The target was a DUF2780 domain-containing protein from Nitrospira.

Target sequence: MKYLSFVSGTVLLIASGVSGCANLPTSVVQDALANLVAQQHSIGPSQGKAALGSILNHAREKMPVGDFSTLNNALPALDTYLKEATDVKAVTGPIVDQAGLESAFAKVGLGPKMVPRITKTMSDFVGNSGGEAARSFFASLMK

Starting minibinder sequence: QSEEERIYRTFLRMARRALGENLEDYENAEGEDREEALRRLESMRRFLEQPIALFEKYLAAKSQ

Modelled complex:
Amino acid sequence: MKYLSFVSGTVLLIASGVSGCANLPTSVVQDALANLVAQQHSIGPSQGKAALGSILNHAREKMPVGDFSTLNNALPALDTYLKEATDVKAVTGPIVDQAGLESAFAKVGLGPKMVPRITKTMSDFVGNSGGEAARSFFASLMK
Amino acid sequence: QSEEERIYRTFLRMARRALGENLEDYENAEGEDREEALRRLESMRRFLEQPIALFEKYLAAKSQ
Repeated sequence: MKYLSFVSGTVLLIASGVSGCANLPTSVVQDALANLVAQQHSIGPSQGKAALGSILNHAREKMPVGDFSTLNNALPALDTYLKEATDVKAVTGPIVDQAGLESAFAKVGLGPKMVPRITKTMSDFVGNSGGEAARSFFASLMK
Repeated sequence: QSEEERIYRTFLRMARRALGENLEDYENAEGEDREEALRRLESMRRFLEQPIALFEKYLAAKSQ
């Protein structure tokens, strides 16, 4: 557990020791859901980001703009996840149905059963803060 | 509570639950299944330990 101390001596430990009561870095907050998804489902962080981005791309196609904006406010890293899914070619066009979403998952090595599993993690993380339309959308993917 | 604080508390609850479930799997597992459960627990600690500690520190500071 101390391998970072051996490799870099001071760099990571100094960052940890100096940041005390300051606000958390934006990257740590942005990565939290993706890391939770990756660890809970035993997949890579990039796979987690791409899966979240694919689900969000599909949500953007299915949800009214105002309701999607409410979801965006509950997920500060939403744009990052959308970008990752496009960058890794999971998303190449609009995802209009669940078959398209499953195809996007397959492109990053995820089976179709991962759609409801990752959606559940995302739904639990967002809770009620994403609004009723988002909860209905997530529920449709977990049936 | 700010939206940022809510996100931190939600992450801590879900991360602790995931760690607890893996610890229970490890305690109940035998043989090869026990070794795999230990590897998953160690992976979770490796990737979740730092965010957990930082979020806990932030929340403790805000309560003062």

All structures and binding effects described here were computed, and it would take experiments to confirm them.

The variant changing binder phenylalanine 11 to leucine and alanine 61 to methionine was predicted to be a much weaker binder than the template (the best design so far, here the starting one). Phe11, in the first helix, had rested against target Ala32 and Leu36, while Ala61, in the second, had no steady contact. The variant could not be placed reliably on the target. The smaller leucine may have underfilled that hydrophobic patch, though neither mutation was tested alone.

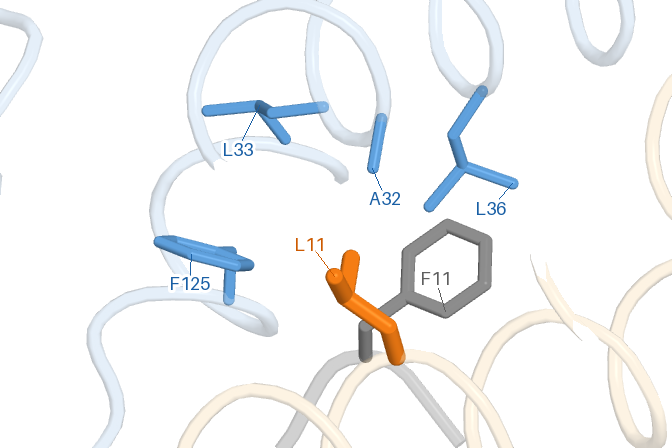
Binder phenylalanine 11 to leucine near target Ala32, Leu33, Leu36 and Phe125, with the old side chain gray, the new one orange and target residues blue. The close-ups each come from a single predicted structure, whose polar contacts are dashed; the text counts only contacts that most of the models share.

Changing phenylalanine 11 to threonine and phenylalanine 47 to tryptophan was modeled next, and it appeared to impair binding severely. Threonine offered little to replace the ring beside target Ala32 and Leu36, and tryptophan added bulk where Phe47, in the second helix, had met target Gln39. Either could have contributed, as no dependable complex emerged.

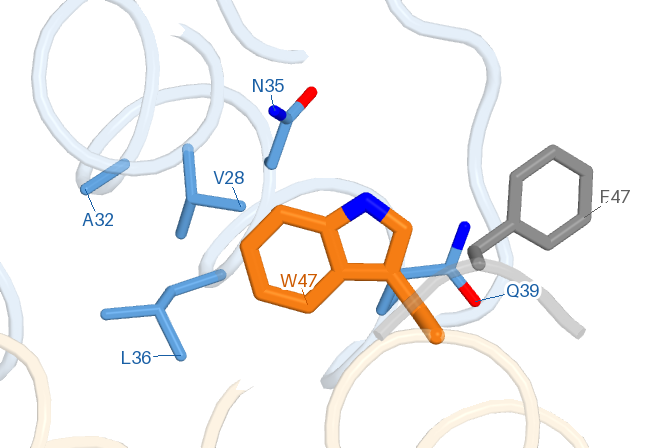
Binder phenylalanine 47 to tryptophan, with target Ala32, Asn35, Leu36 and Gln39.

With arginine 46 changed to methionine and leucine 54 to glutamine, predicted binding weakened. Arg46 had made no lasting contact, whereas Leu54 had lain against target Leu24. The new binding position was uncertain, but a polar amide was plausibly a poorer partner for that leucine.

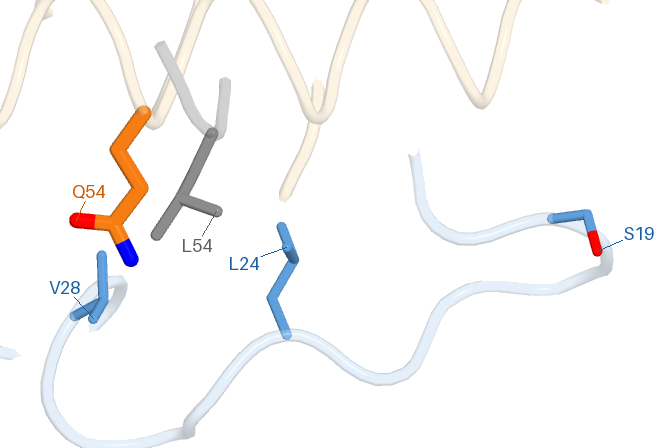
Binder leucine 54 to glutamine, with target Ser19, Leu24 and Val28.

The variant changing arginine 40 to glutamine and alanine 61 to lysine was a weaker predicted binder than the template. Arg40 had only grazed target Ser42, and Ala61 had no regular partner. These sparse contacts did not explain the decline, and the variant had no trustworthy pose to inspect.

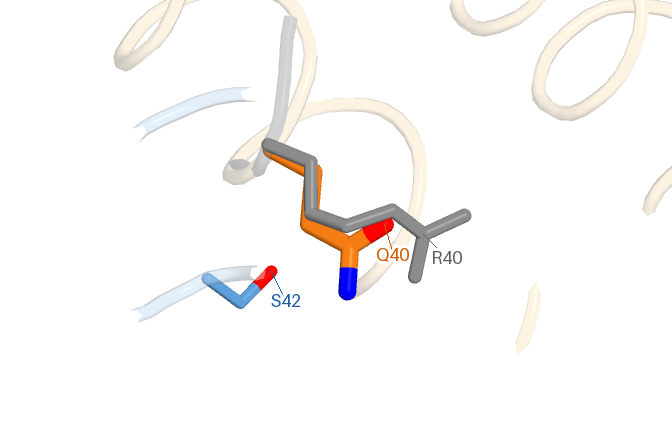
Binder arginine 40 to glutamine near target Ser42, with the variant overlaid on the template's pose.

Modeling phenylalanine 11 to leucine together with methionine 44 to threonine suggested impaired binding. Besides the ring against target Ala32 and Leu36, this replaced a side chain that had lain along target Gln39, to which Met44 also made a backbone hydrogen bond. Threonine, short and branched, tends to favor helices less than methionine. The pose was unresolved, but a second decline with Leu11 cast suspicion on that mutation.

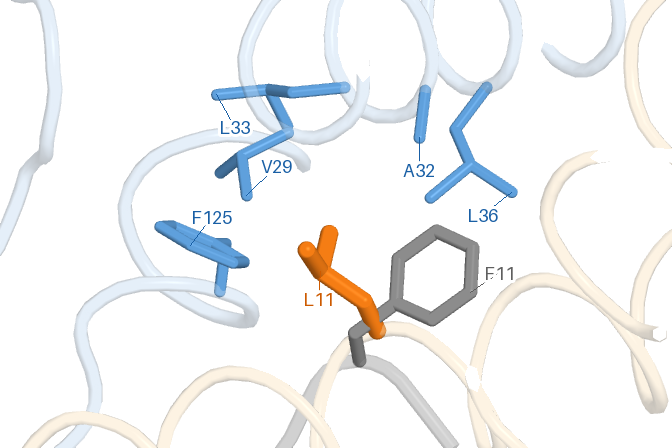
Binder phenylalanine 11 to leucine, with target Val29, Ala32, Leu36 and Phe125.

With leucine 48 changed to asparagine and alanine 61 to arginine, computed binding fell. Leu48 had nestled against target Asn35 and Gln39, while Ala61 lay outside the steady interface. No clear binding position was found. Although both of Leu48's partners were polar, they may have been better served by a nonpolar surface than by another amide.

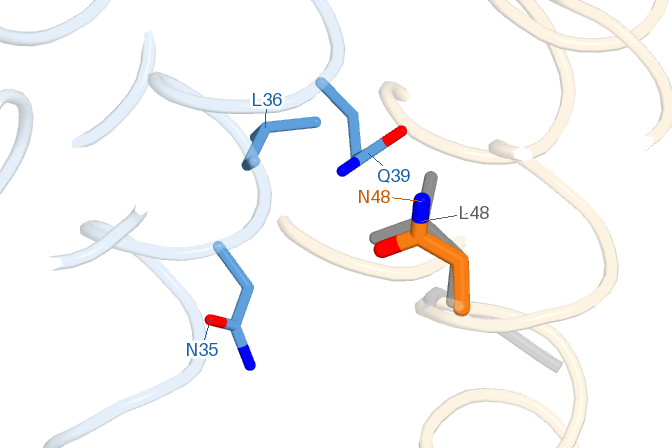
Binder leucine 48 to asparagine near target Asn35, Leu36 and Gln39, with the variant overlaid on the template's pose.

Set against the template, the variant changing arginine 13 to lysine and phenylalanine 55 to alanine was expected to bind more weakly. Arg13 had just brushed target Asp124, and lysine kept its charge. Phe55 had covered target Leu24, Val28 and Ala32, so trimming it to a methyl group seemed the likelier cause, although the complex could not be modeled with confidence.

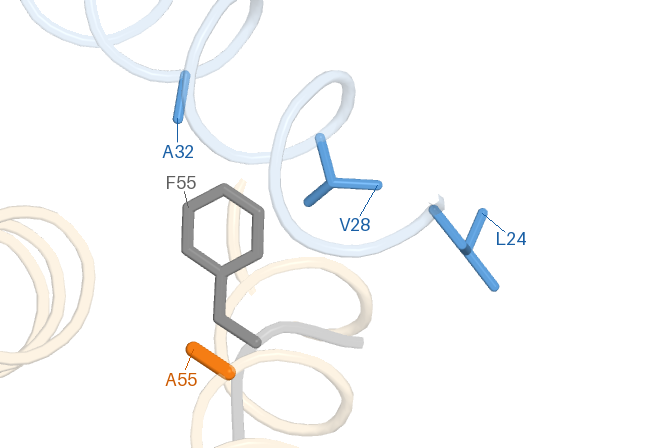
Binder phenylalanine 55 to alanine, with target Leu24, Val28 and Ala32.

The next model changed tyrosine 8 to methionine and asparagine 22 to histidine, and it appeared to enhance binding. Tyr8 had contacted target Leu24 and Val29, and Met8 kept only Leu24. His22 lightly touched target Gln39 and Gln40, where Asn22 had made no steady contact. The binder also shifted: its Ile7 reached target Val29, its Arg6 gained a hydrogen bond to the backbone of target Phe125, and its Phe55 left target Ala32. The flexible methionine may have let the first helix settle differently, but the credit could not be divided. This variant became the template.

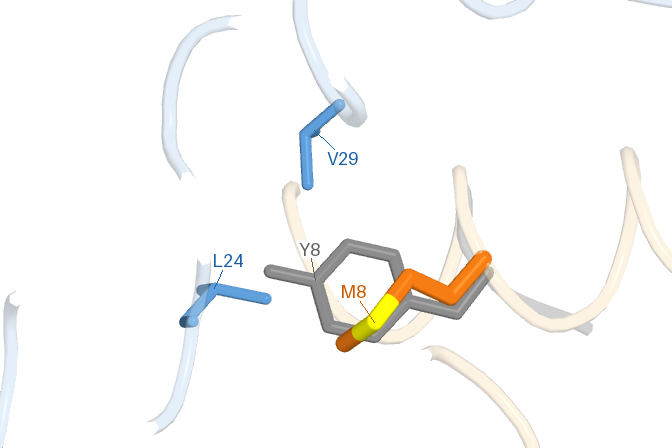
Binder tyrosine 8 to methionine, with target Leu24 and Val29.

With glutamate 4 changed to aspartate and arginine 6 to tyrosine, predicted binding weakened sharply. Glu4 had been at the fringe of target Val29. Arg6 had hydrogen-bonded to target Ser129 and to the backbones of target Ala74 and Phe125. Tyrosine's single hydroxyl probably could not replace arginine's several donors, though the variant gave no reliable pose to confirm this.

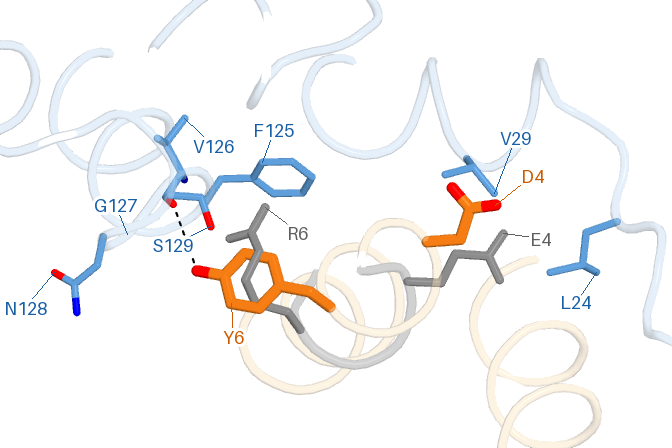
Binder arginine 6 to tyrosine and glutamate 4 to aspartate, with target Leu24, Val29, Phe125 and Ser129.

The variant changing arginine 40 to lysine and leucine 48 to phenylalanine was a stronger predicted binder than the template. Lys40 lay against target Ser42, as Arg40 had in the template. Phe48 kept leucine's contact with target Gln39 but exchanged Asn35 for the hydrophobic Leu36, while binder Phe47 picked up Asn35. The ring's longer reach may have outweighed the loss of two hydrogen bonds, from binder Arg6 to the target Phe125 backbone and from the binder Met44 backbone to target Gln39. Both mutations were carried forward.

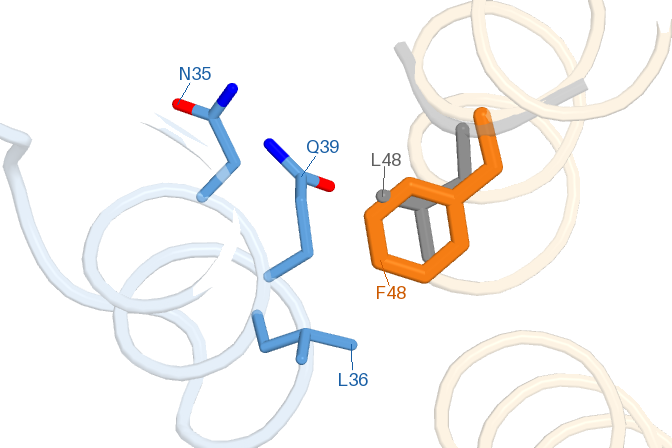
Binder leucine 48 to phenylalanine near target Asn35, Leu36 and Gln39, with the old binder overlaid on the new pose.

Changing phenylalanine 11 to leucine and alanine 53 to valine appeared, when modeled, to impair binding greatly. Ala53 had no consistent contact, Phe11 still sat against target Ala32 and Leu36, and the variant's placement was again uncertain. Leu11 had now fared poorly with three different partner mutations, suggesting that hydrophobicity alone was not enough here.

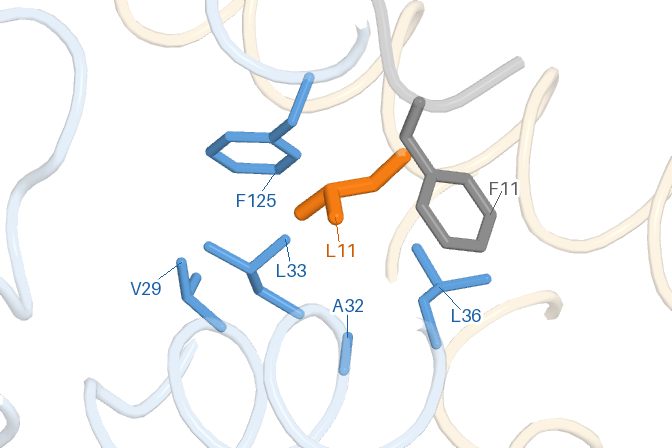
Binder phenylalanine 11 to leucine, with target Ala32, Leu33, Leu36 and Phe125.

With phenylalanine 11 changed to tyrosine and phenylalanine 47 to threonine, predicted binding improved. Tyr11 preserved the contacts with target Ala32 and Leu36 and also reached Asn35, forming a hydrogen bond. Thr47 gave up Phe47's contact with Asn35 but stayed against target Gln39, now hydrogen-bonding to it. The binder's Met44 backbone regained its bond to Gln39, and its Phe48 extended to Asn35. Each new hydroxyl thus appeared to find a target amide, though their separate worth was unknown. This variant became the template.

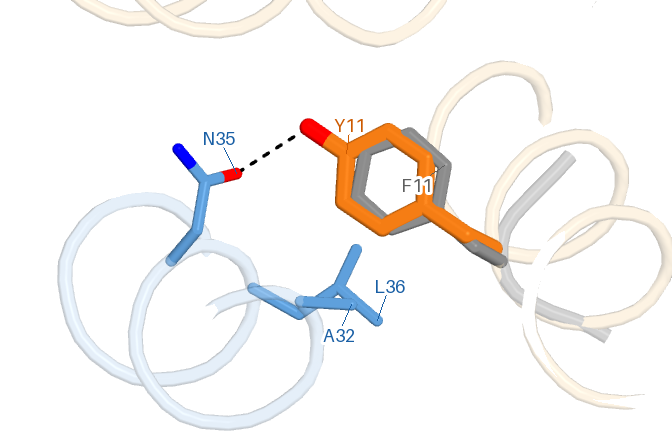
Binder phenylalanine 11 to tyrosine, with target Ala32, Asn35 and Leu36.

The variant changing methionine 14 to leucine and lysine 57 to alanine was computed to be a far weaker binder than the template. Met14 had spanned target Leu36, Thr121, Asp124 and Phe125, and the shorter leucine missed Thr121. Position 57 had no steady contact before or after. Binder Ser43 and the Met44 backbone also lost their hydrogen bonds to target Gln39, so a poorer fit in the first helix may have unsettled the second.

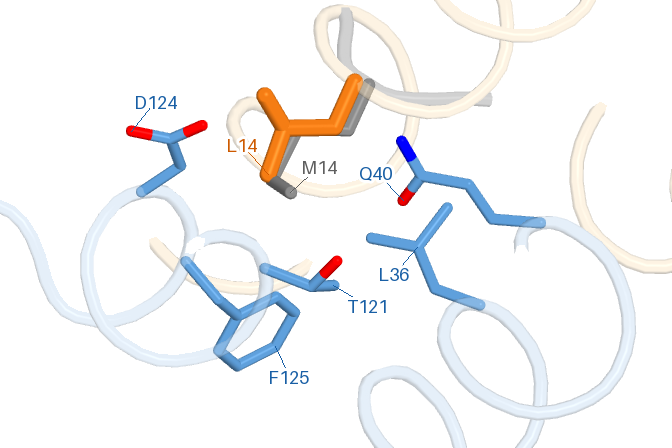
Binder methionine 14 to leucine, with target Leu36, Thr121, Asp124 and Phe125.

A model changing glutamate 4 to alanine and methionine 44 to valine indicated impaired binding. Ala4 skimmed target Val29 just as Glu4 had. Val44 still touched target Gln39 but lacked the backbone hydrogen bond. As with threonine earlier, branching close to the backbone may have suited this helical position poorly.

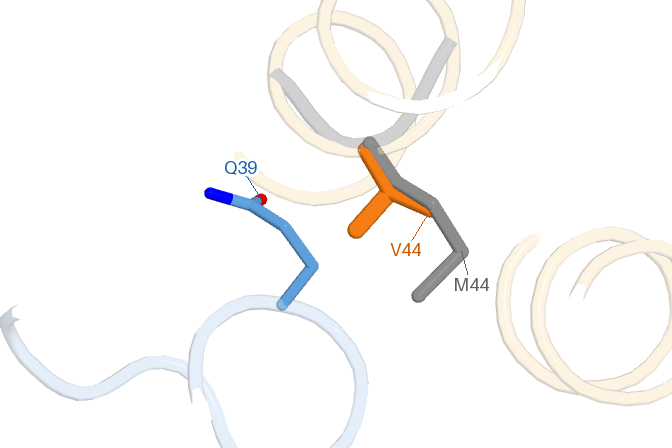
Binder methionine 44 to valine near target Gln39, with the old binder overlaid on the new pose.

With arginine 6 changed to lysine and alanine 15 to arginine, predicted binding dropped steeply. Lys6 kept the charge but lost Arg6's hydrogen bonds to target Ser129 and the Ala74 backbone. Ala15 had scarcely met target Leu36, whereas Arg15 reached and hydrogen-bonded to target Gln39. The binder shifted, bringing its Met8 against target Val28. Its Tyr11 bonded to Gln39 and its His22 to that residue's backbone, while its Ser43, Met44 and Thr47 all lost their bonds to Gln39. The new contacts apparently did not make up for those lost.

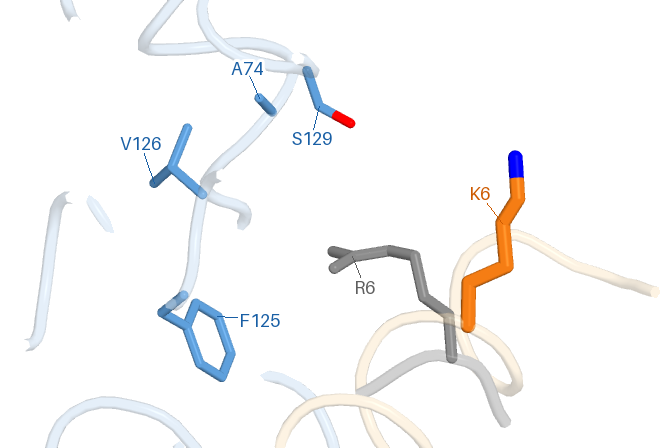
Binder arginine 6 to lysine, with target Ala74, Phe125, Val126 and Ser129.

The variant changing lysine 40 to valine and threonine 47 to tyrosine was predicted to bind much more weakly than the template. Val40 retained only a glancing contact with target Ser42. Tyr47 lay against target Gln39 without threonine's hydrogen bond, and the bonds from binder Ser43 and Met44 disappeared too. Tyrosine may have held its hydroxyl too far out to serve the same role.

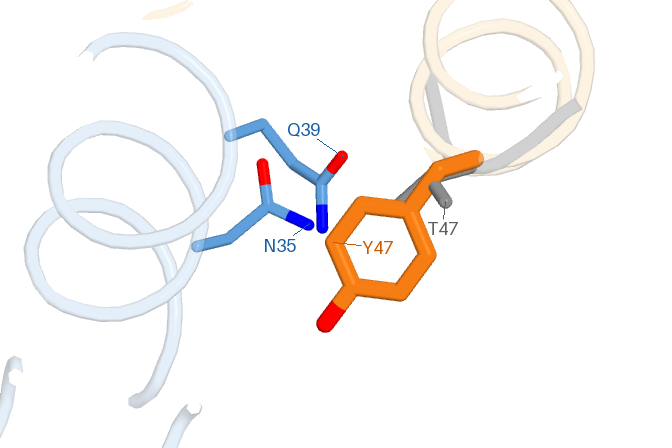
Binder threonine 47 to tyrosine near target Asn35 and Gln39, with the old binder overlaid on the new pose.

The best design overall was the template that introduced Tyr11 and Thr47, and it also carried Met8, His22, Lys40 and Phe48. It was predicted to bind far better than the starting design, with a confidently modeled interface.

Final sequence: QSEEERIMRTYLRMARRALGEHLEDYENAEGEDREEALRKLESMRRTFEQPIALFEKYLAAKSQ

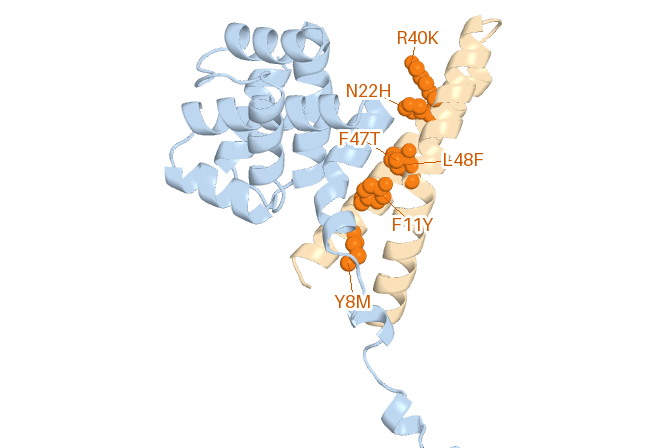
The final complex, with the target pale blue, the binder pale orange and side chains that differ from the start shown as orange spheres.

The predictions favored a binder that covered the target's hydrophobic surface and hydrogen-bonded to the polar groups around it, although mutations always came in pairs and each preference was an inference. In the first helix, that meant an aromatic ring at position 11 against target Ala32 and Leu36, preferably tyrosine to reach Asn35. It also meant a long methionine at 14 beside target Thr121 and Phe125, and arginine at 6 for target Ser129 and the Ala74 backbone. Binder Met8, Leu54, Phe55 and Tyr58 covered the patch from target Leu24 to Val29. In the second helix, binder Ser43, the Met44 backbone and Thr47 hydrogen-bonded to target Gln39, with Phe48 lying across target Asn35, Leu36 and Gln39 and Lys40 against target Ser42.

The predictions disfavored variants with a smaller side chain at binder position 11 or 55, leucine at 14, tyrosine or lysine at 6, a polar amide at 48 or 54, threonine or valine at 44, or tryptophan or tyrosine at 47. Even conservative exchanges accompanied large predicted losses, suggesting that this target asked for the right reach and shape as well as the right kind of chemistry.